Nanobody edits against enterobactin synthase component D

The target is enterobactin synthase component D from Pseudoduganella namucuonensis, and the binder is a nanobody. Every structure and every binding outcome on this page is computed; none has been measured. Residues are numbered sequentially along each chain.

Target sequence: MDDSLASNIADTIIDQHERQLLAGPWRFSQGLSLVFSAKESFFKAAFPLVKRYFDFDGVRMVDIDYAAKRFSLRVAEPLAPELPRGRILTGSFQYDEKSVFTVLAQRPSLS
Starting binder sequence: EVQLVESGGGVVQPGGSLRLSCVASRIIVSLHAWAWYRQTPGNQRDWLATIFTSGDIFYADSVKGRFTVSRDNAKNTVYLQMNSLRPEDTALYYCRDWPLKYWGQGTLVTVSS

Structure prediction before any mutation:
């Protein structure tokens, strides 16, 4: 994702609080890619429990640890009994010059 | 300017098949997630299926087994193959990309005898 495109679409991916998280050491476009990839990872892991589409706004990034390459997401709306509003899920990320890769550390079905 | 153009709709008999296309301009299809939706008059748009950047695909229960999503990166196109069509599949069909959340104009599918 290039920087010009990222500027134009940021509000479709992140809210104001998430935007503040991206003020770290990365370029804004890389940070935006991290949030997008993390939300995609969450959707894939959560779908077997939810069994309906929910917008990626159903989850928010709440923490990024660049040194440990970890992130945290908070469930923003009740999606399933296992995924109540406010539940925190953590994951890890890797990256190269072109891409960011994410994976959740825990399956949503595990308590 | 990014544009999404759906096509391939038409009138088909129950049990028939149609293949819808979604052609995107100025974005690379393989770098986005893509979803298909449909809308009947007076109702909200219903989600049908999503193909993720990884190639993983998820379907709504109402269409699983009958509809298949695919993409052709060389043609920069996303497809919806619809088989075993039923009158309740009559709707305006849309593709949508993520993260940009653009909508096209839709393509009309009518399933009737």
């Amino acid at each position: 994702m290039d920087d010009s495109l990222a500027s134009n679409i940021a509000d479709t991916i992140i809210d104001q609080h998430e935007r503040q998280l991206l003020a770290g050491p990365w370029r804004f476009s890389q940070g935006l890619s991290l949030v997008f990839s993390a939300k995609e990872s969450f959707f894939k892991a959560a779908f077997p429990l939810v069994k309906r589409y929910f917008d990626f706004d159903g989850v928010r990034m709440v923490d990024i640890d660049y040194a440990a390459k970890r992130f945290s997401l908070r469930v923003a709306e009740p999606l399933a009994p296992e995924l109540p509003r406010g539940r925190i899920l953590t994951g890890s990320f890797q990256y190269d010059e072109k891409s960011v890769f994410t994976v959740l550390a825990q399956r949503p079905s595990l308590s | 300017e990014v544009q999404l153009v759906e096509s391939g709709g038409g009138v088909v008999q129950p049990g028939g098949s149609l293949r819808l296309s979604c052609v995107a301009s100025r974005i690379i299809v393989s770098l986005h997630a893509w979803a298909w939706y449909r809308q009947t008059p007076g109702n909200q748009r219903d989600w049908l299926a999503t193909i993720f950047t990884s190639g993983d695909i998820f379907y709504a229960d109402s269409v699983k087994g009958r509809f298949t999503v695919s993409r052709d990166n060389a043609k920069n196109t996303v497809y919806l193959q619809m088989n075993s069509l039923r009158p309740e599949d009559t709707a305006l069909y849309y593709c949508r990309d993520w993260p940009l959340k653009y909508w096209g104009q839709g393509t009309l599918v009518t399933v009737s005898s």

The first design carries the edit Pro99Thr, in the binder's CDR3 loop. In the starting binder, which serves as the first baseline, Pro99 sits against the target's Ile9, Ile13 and Phe36, and its backbone hydrogen-bonds to the target's Thr12. The interaction between the target and the Pro99Thr variant is predicted to suffer, so the baseline stays as it is. Thr99 has no dependable position in the model, so none of the proline's contacts can be counted on. The model doesn't show why threonine settles less well here.

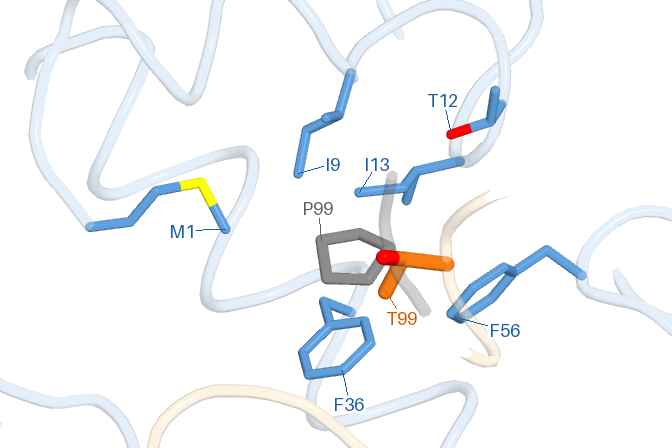
Close-up of Pro99Thr, with the old side chain in gray, the new one in orange and the target's residues, including Ile9, Thr12, Ile13 and Phe36, in blue. Each close-up shows one of several predicted models, with close polar atoms joined by dashes; the description keeps to bonds found in a majority of the models.

The next edit is His32Phe, in CDR1. His32 makes no lasting contact with the target in the baseline. It is His32Phe whose consequences for binding are reported here: predicted binding improves, and this design becomes the baseline. Phe32 now rests against the target's Ile9 and Phe36. Nearby, the binder's Trp98 gives up Phe36 and picks up the target's Tyr53, while Pro99 lets go of Ile9. The likely reason for the gain is that a hydrophobic ring replaces a more polar one beside hydrophobic target residues.

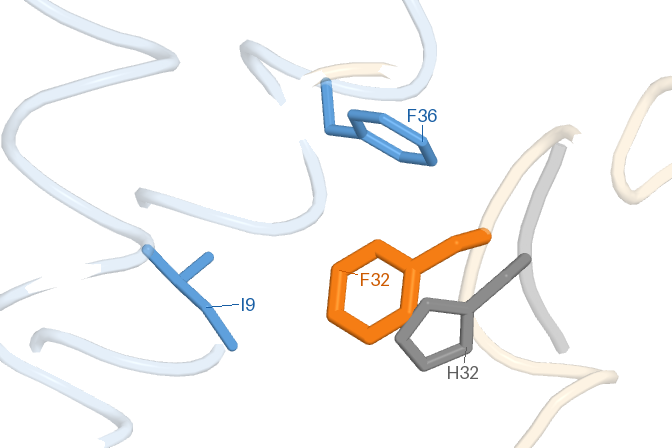
Close-up of His32Phe beside the target's Ile9 and Phe36.

Phe32Gln edits the same CDR1 position, where the baseline's Phe32 lies against the target's Ile9 and Phe36. Predicted binding verdict, Phe32Gln in the binder: worsened. The baseline keeps Phe32. Gln32 holds no lasting contact with the target, and the binder's Trp98 also loses its contact with Tyr53. Glutamine is polar and has no ring, which probably makes it a poor partner for an isoleucine and a phenylalanine.

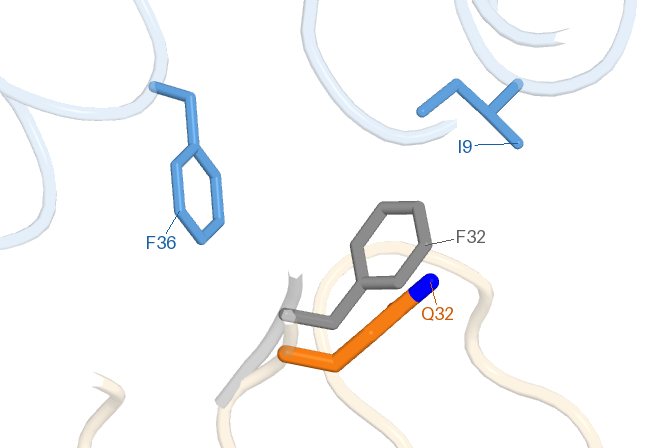
Close-up of Phe32Gln beside the target's Ile9 and Phe36.

Pro99Ile returns to CDR3. In the current baseline, Pro99 touches the target's Ile13, Phe36 and Phe56. The Pro99Ile variant is likely to bind the target less avidly than the baseline, which is therefore kept. Yet Ile99 keeps all three of those contacts in the model and adds Ile9. The contacts don't explain this result, and it is a reminder that a longer list of neighbours need not mean a better predicted binder.

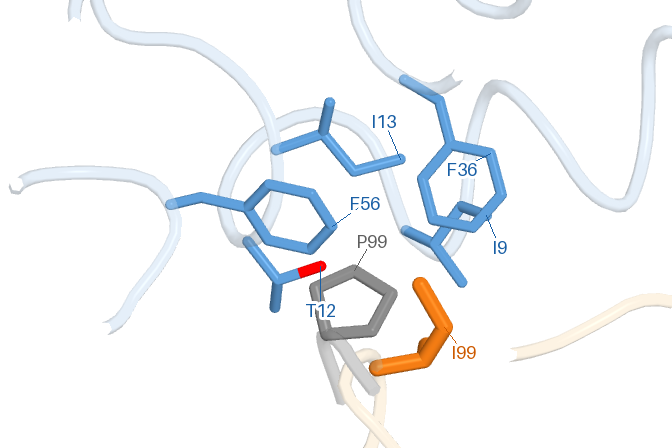
Close-up of Pro99Ile among the target's Ile9, Thr12, Ile13, Phe36 and Phe56.

Two CDR2 edits arrive together in the next design: Ser54Tyr and Asp56Ser. In the baseline both residues serve the target's Lys44, Ser54 through a hydrogen bond and Asp56 through a salt bridge and close packing. Scored Ser54Tyr with Asp56Ser. Verdict: a predicted loss, and neither edit is kept. Neither new side chain takes up a reliable position. Losing the aspartate's negative charge beside a lysine is a plausible cause, but this design alone can't divide the blame between the two edits.

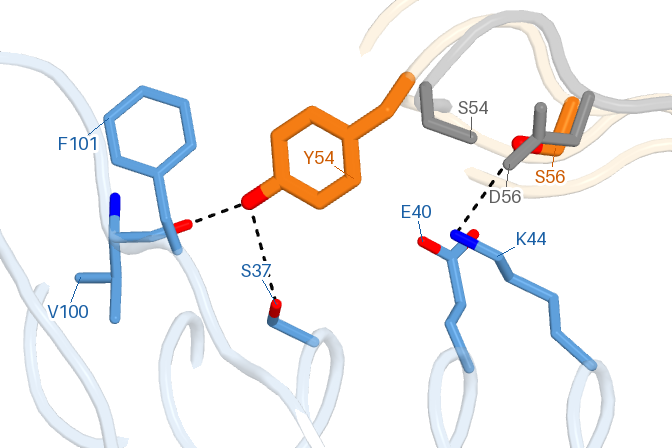
Close-up of Ser54Tyr and Asp56Ser, with the target's Ser37, Glu40, Lys44, Val100 and Phe101 drawn.

Phe58Leu also falls in CDR2. The baseline's Phe58 packs against the target's Lys44 and Phe47. The interaction between the target and the Phe58Leu variant is predicted to be essentially unaffected, and the baseline keeps its phenylalanine. Leu58 still reaches Phe47 and touches Phe43 in place of Lys44. One hydrophobic side chain has replaced another, which may be why so little changes.

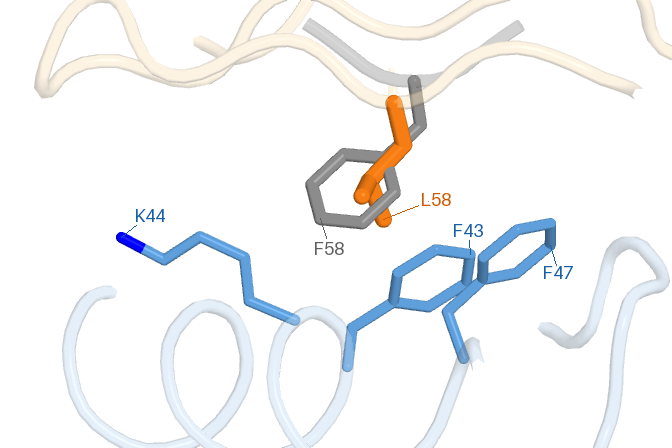
Close-up of Phe58Leu beside the target's Phe43, Lys44 and Phe47.

Phe52Lys is another CDR2 edit. Phe52 lies over the target's Glu40, Phe43 and Lys44 in the baseline. It is Phe52Lys whose consequences for binding are reported here: predicted binding worsens, and the edit is dropped. Lys52 has no well-defined position. It could in principle attract Glu40, but it also brings a positive charge near Lys44 and gives up the hydrophobic ring that met Phe43, and those costs probably outweigh any attraction.

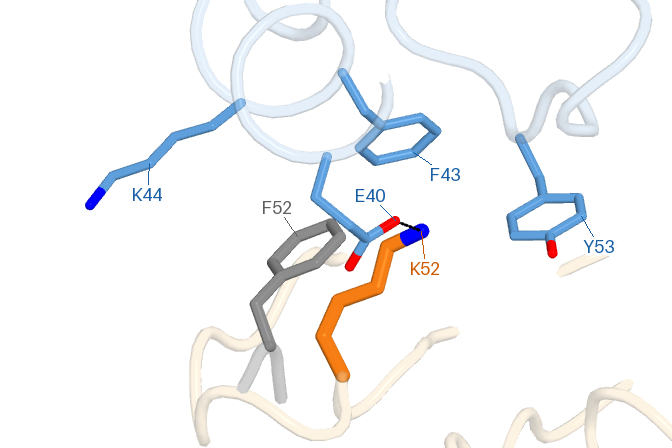
Close-up of Phe52Lys, with the target's Glu40, Phe43, Lys44 and Tyr53 drawn.

Asp56Ser is now tried by itself. As before, the baseline's Asp56 in CDR2 packs against the target's Lys44 and forms a salt bridge with it. Predicted binding verdict, Asp56Ser in the binder: worsened. Asp56 stays in the baseline. Ser56 keeps only a marginal contact with Lys44. Serine is shorter and carries no charge, so the loss of the salt bridge is the likely reason. This edit is therefore harmful without Ser54Tyr, whose own effect remains unknown.

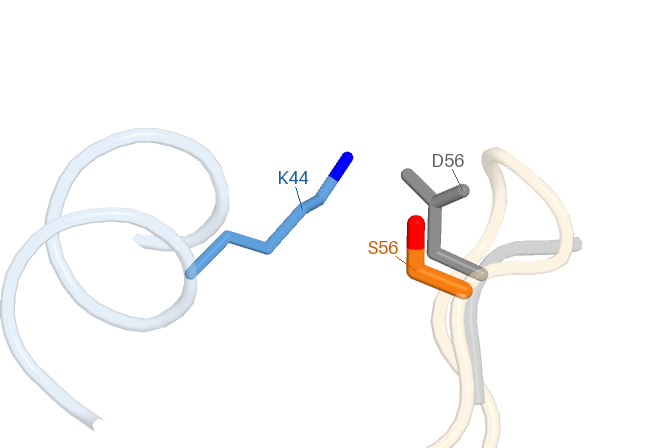
Close-up of Asp56Ser beside the target's Lys44.

Pro99Gln puts a third replacement at this CDR3 position, where the baseline's Pro99 touches the target's Ile13, Phe36 and Phe56. The Pro99Gln variant is likely to bind the target more avidly than the baseline, and it becomes the new one. Gln99 itself keeps Phe36 and Phe56 but loses Ile13. The additions are elsewhere in the binder: Leu31 reaches the target's Met1, and Trp98 packs on Lys39 and hydrogen-bonds to the backbone of Phe54. Thr53 loses a contact with Phe36. The gain may therefore come from better-placed neighbours more than from glutamine's own contacts.

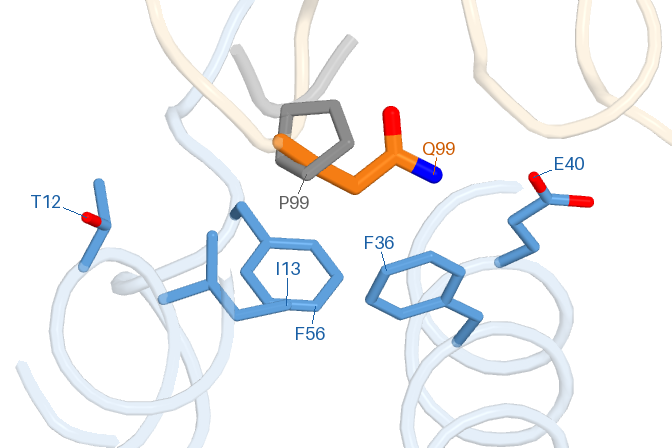
Close-up of Pro99Gln, with the target's Thr12, Ile13, Phe36, Glu40 and Phe56 drawn.

The next design pairs Leu31Ile in CDR1 with Leu100Ser in CDR3. In the baseline, Leu31 packs on the target's Met1, and Leu100 sits against Ile9, Thr12 and Ile13. Scored Leu31Ile with Leu100Ser. Verdict: a large predicted loss, and the baseline is unchanged. Neither replacement has a trustworthy position. Serine is small and polar, a poor match for two isoleucines, so it may account for much of the damage, but the two edits aren't separated here.

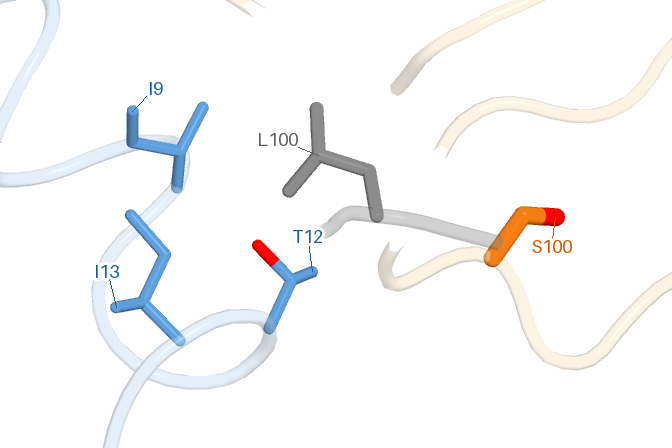
Close-up of Leu100Ser beside the target's Ile9, Thr12 and Ile13.

Leu31Asp changes the CDR1 residue that packs on the target's Met1 in the baseline. The interaction between the target and the Leu31Asp variant is predicted to benefit, and Asp31 joins the baseline. Asp31 still packs on Met1 and now also hydrogen-bonds to its backbone. The likely advantage is that a polar side chain can make this bond and leucine's cannot.

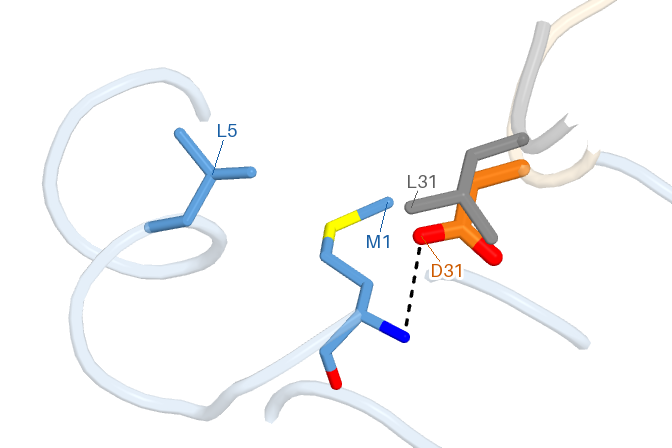
Close-up of Leu31Asp, with the target's Met1 and Leu5 drawn.

Trp98Thr concerns the CDR3 residue with the widest reach. The baseline's Trp98 packs on the target's Lys39, Glu40, Phe43, Tyr53, Asp55 and Phe56, and hydrogen-bonds to the backbone of Phe54. It is Trp98Thr whose consequences for binding are reported here: predicted binding worsens greatly, and Trp98 is retained. Thr98 touches only Tyr53. A new contact between the binder's Phe32 and the target's Leu5 doesn't make up for this. Threonine is probably just too small to fill the tryptophan's place.

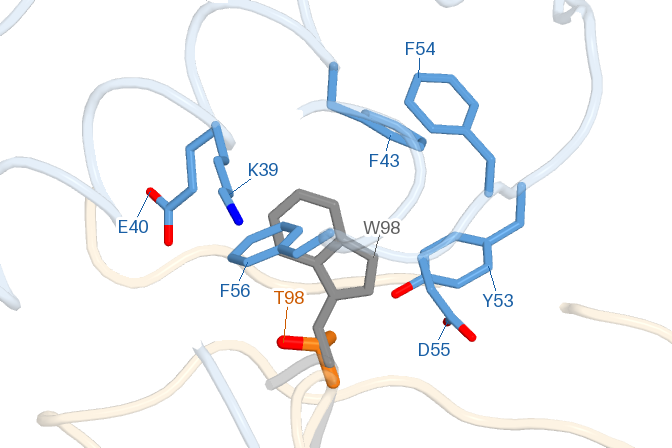
Close-up of Trp98Thr, with the target's Lys39, Glu40, Phe43, Tyr53, Phe54, Asp55 and Phe56 drawn.

Another paired design joins Arg26Ile in CDR1 to Leu100Tyr in CDR3. In the baseline, Arg26 only grazes the target's Leu5, while Leu100 packs on Ile9 and Ile13. Predicted binding verdict, Arg26Ile with Leu100Tyr in the binder: improved. Both edits enter the baseline. Ile26 touches Leu5 as lightly as the arginine did. Tyr100 keeps both isoleucines and adds Thr12, and the binder's Thr50 gains packing and a hydrogen bond with the target's Tyr53. The larger, aromatic Tyr100 is a reasonable candidate for the gain, though the pair was never split.

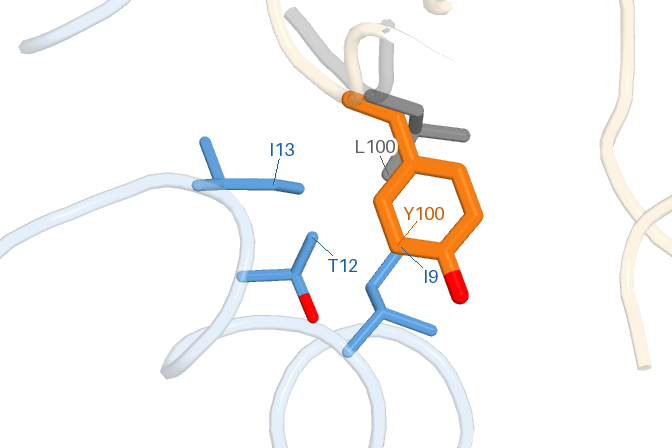
Close-up of Leu100Tyr beside the target's Ile9, Thr12 and Ile13.

Phe52Leu returns to the CDR2 residue that packs on the target's Glu40, Phe43 and Lys44. The Phe52Leu variant is likely to bind the target less avidly than the baseline, so Phe52 remains. Leu52 touches the same three target residues. Elsewhere, the binder's Thr50 loses its packing and hydrogen bond with Tyr53, while Tyr37 gains a hydrogen bond to that residue. Leucine is smaller and lacks a ring, so it may fill the space less well even though its list of neighbours is the same.

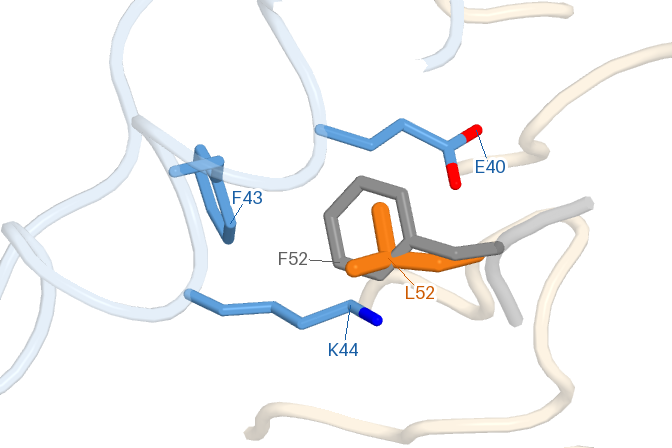
Close-up of Phe52Leu beside the target's Glu40, Phe43 and Lys44.

Tyr100Glu is a CDR3 edit. The baseline's Tyr100 packs on the target's Ile9, Thr12 and Ile13. Scored Tyr100Glu. Verdict: a large predicted loss, and the baseline stands. Glu100 can't be placed with any confidence. A negative charge is likely to be unwelcome beside two isoleucines, where the tyrosine offered a broad ring.

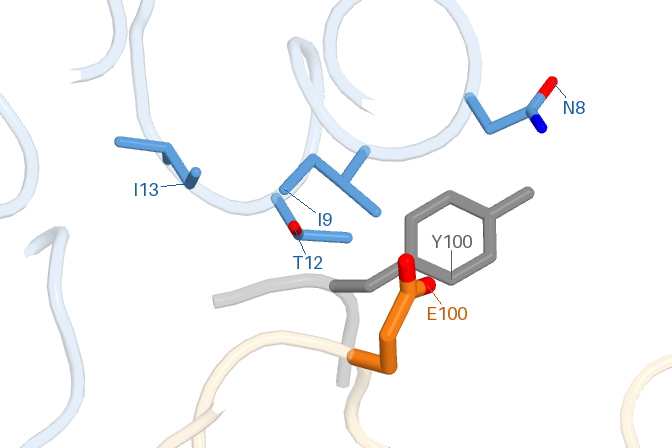
Close-up of Tyr100Glu, with the target's Asn8, Ile9, Thr12 and Ile13 drawn.

Ala35Gln enlarges a CDR1 residue that has only a glancing contact with the target's Tyr53 in the baseline. The interaction between the target and the Ala35Gln variant is predicted to suffer badly, and Ala35 is kept. Gln35 does pack on Tyr53 and hydrogen-bonds to it. Around it, though, the binder's Asp31 loses Met1, and Phe32 swaps Met1 and Ile9 for Leu5. Thr53 and Trp98 each gain Phe36. The bulkier side chain has probably disturbed its neighbours, at a cost greater than one new hydrogen bond repays.

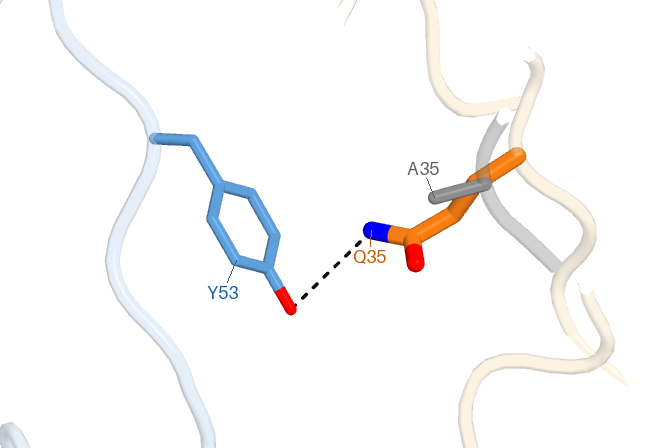
Close-up of Ala35Gln beside the target's Tyr53.

Tyr100Asn is made at the CDR3 tyrosine that packs on the target's Ile9, Thr12 and Ile13. It is Tyr100Asn whose consequences for binding are reported here: predicted binding worsens greatly, and the baseline is unchanged. Asn100 hydrogen-bonds to Thr12 and still packs on Ile13, but it loses Ile9. The binder's Thr50 also loses its contacts with Tyr53. A small polar side chain seems unable to replace the tyrosine's hydrophobic bulk, even with a hydrogen bond in return.

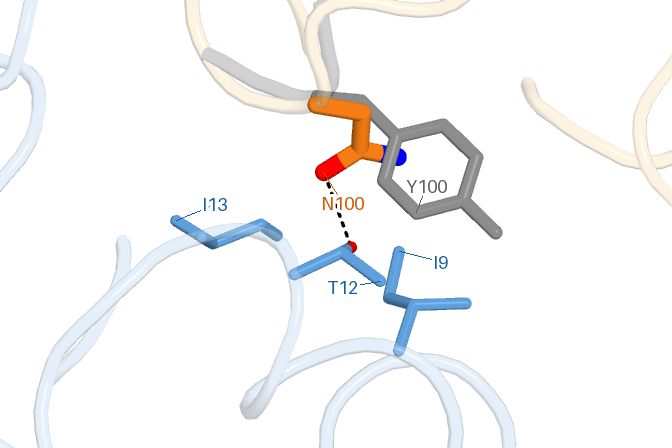
Close-up of Tyr100Asn beside the target's Ile9, Thr12 and Ile13.

Phe58His edits the CDR2 phenylalanine that packs on the target's Phe43, Lys44 and Phe47 in the current baseline. Predicted binding verdict, Phe58His in the binder: much worsened. Phe58 stays. His58 has no reliable position. Histidine also has a ring, but it is more polar, which probably suits the two target phenylalanines poorly.

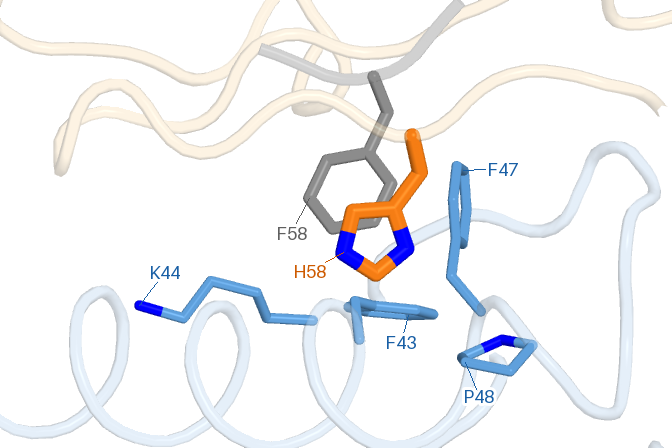
Close-up of Phe58His, with the target's Phe43, Lys44, Phe47 and Pro48 drawn.

The best design overall is the baseline as it now stands, carrying His32Phe, Pro99Gln, Leu31Asp, Arg26Ile and Leu100Tyr. It is predicted to bind far better than the starting binder.

Final binder sequence: EVQLVESGGGVVQPGGSLRLSCVASIIIVSDFAWAWYRQTPGNQRDWLATIFTSGDIFYADSVKGRFTVSRDNAKNTVYLQMNSLRPEDTALYYCRDWQYKYWGQGTLVTVSS

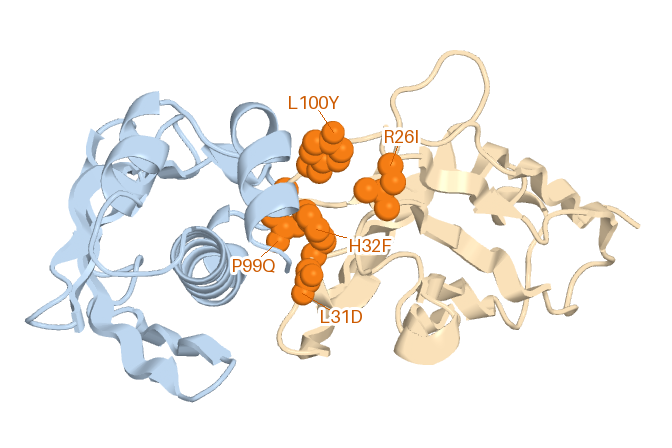
The whole final complex, with the target in pale blue, the binder in pale orange and the side chains that differ from the start as orange spheres.

What the predictions favor against this target is a largely hydrophobic binding surface with a few well-placed polar contacts. In CDR3, position 98 wants a large aromatic side chain; tryptophan spans much of the site, and threonine leaves most of it uncovered. Position 100 faces the target's Ile9, Thr12 and Ile13 and favors tyrosine. Glutamate and asparagine both fare far worse there, and serine was part of a design that did too. Tyrosine's advantage over leucine is less certain, because it arrived together with Arg26Ile.

In CDR1, position 32 favors phenylalanine over histidine or glutamine, beside Ile9 and Phe36. Position 31 favors aspartate, which hydrogen-bonds to the backbone of Met1. Position 35 is best left small: glutamine gains a hydrogen bond there, but the design as a whole loses.

In CDR2, position 52 favors phenylalanine over both leucine and lysine. Position 58 accepts phenylalanine or leucine but not histidine. Position 56 needs its negative charge opposite the target's Lys44. Thr53 and Ser54 hydrogen-bond to Glu40 and Lys44, and in CDR3 Lys101 forms a salt bridge with Asp57. These look worth keeping, although no edit tests them alone.

Position 99 calls for the most caution. Glutamine is favored over proline, while threonine and isoleucine are not, and no simple rule of size or polarity covers all four. More generally, the predictions warn against putting charged or small polar side chains where the target is hydrophobic, and against judging an edit by its new contacts alone.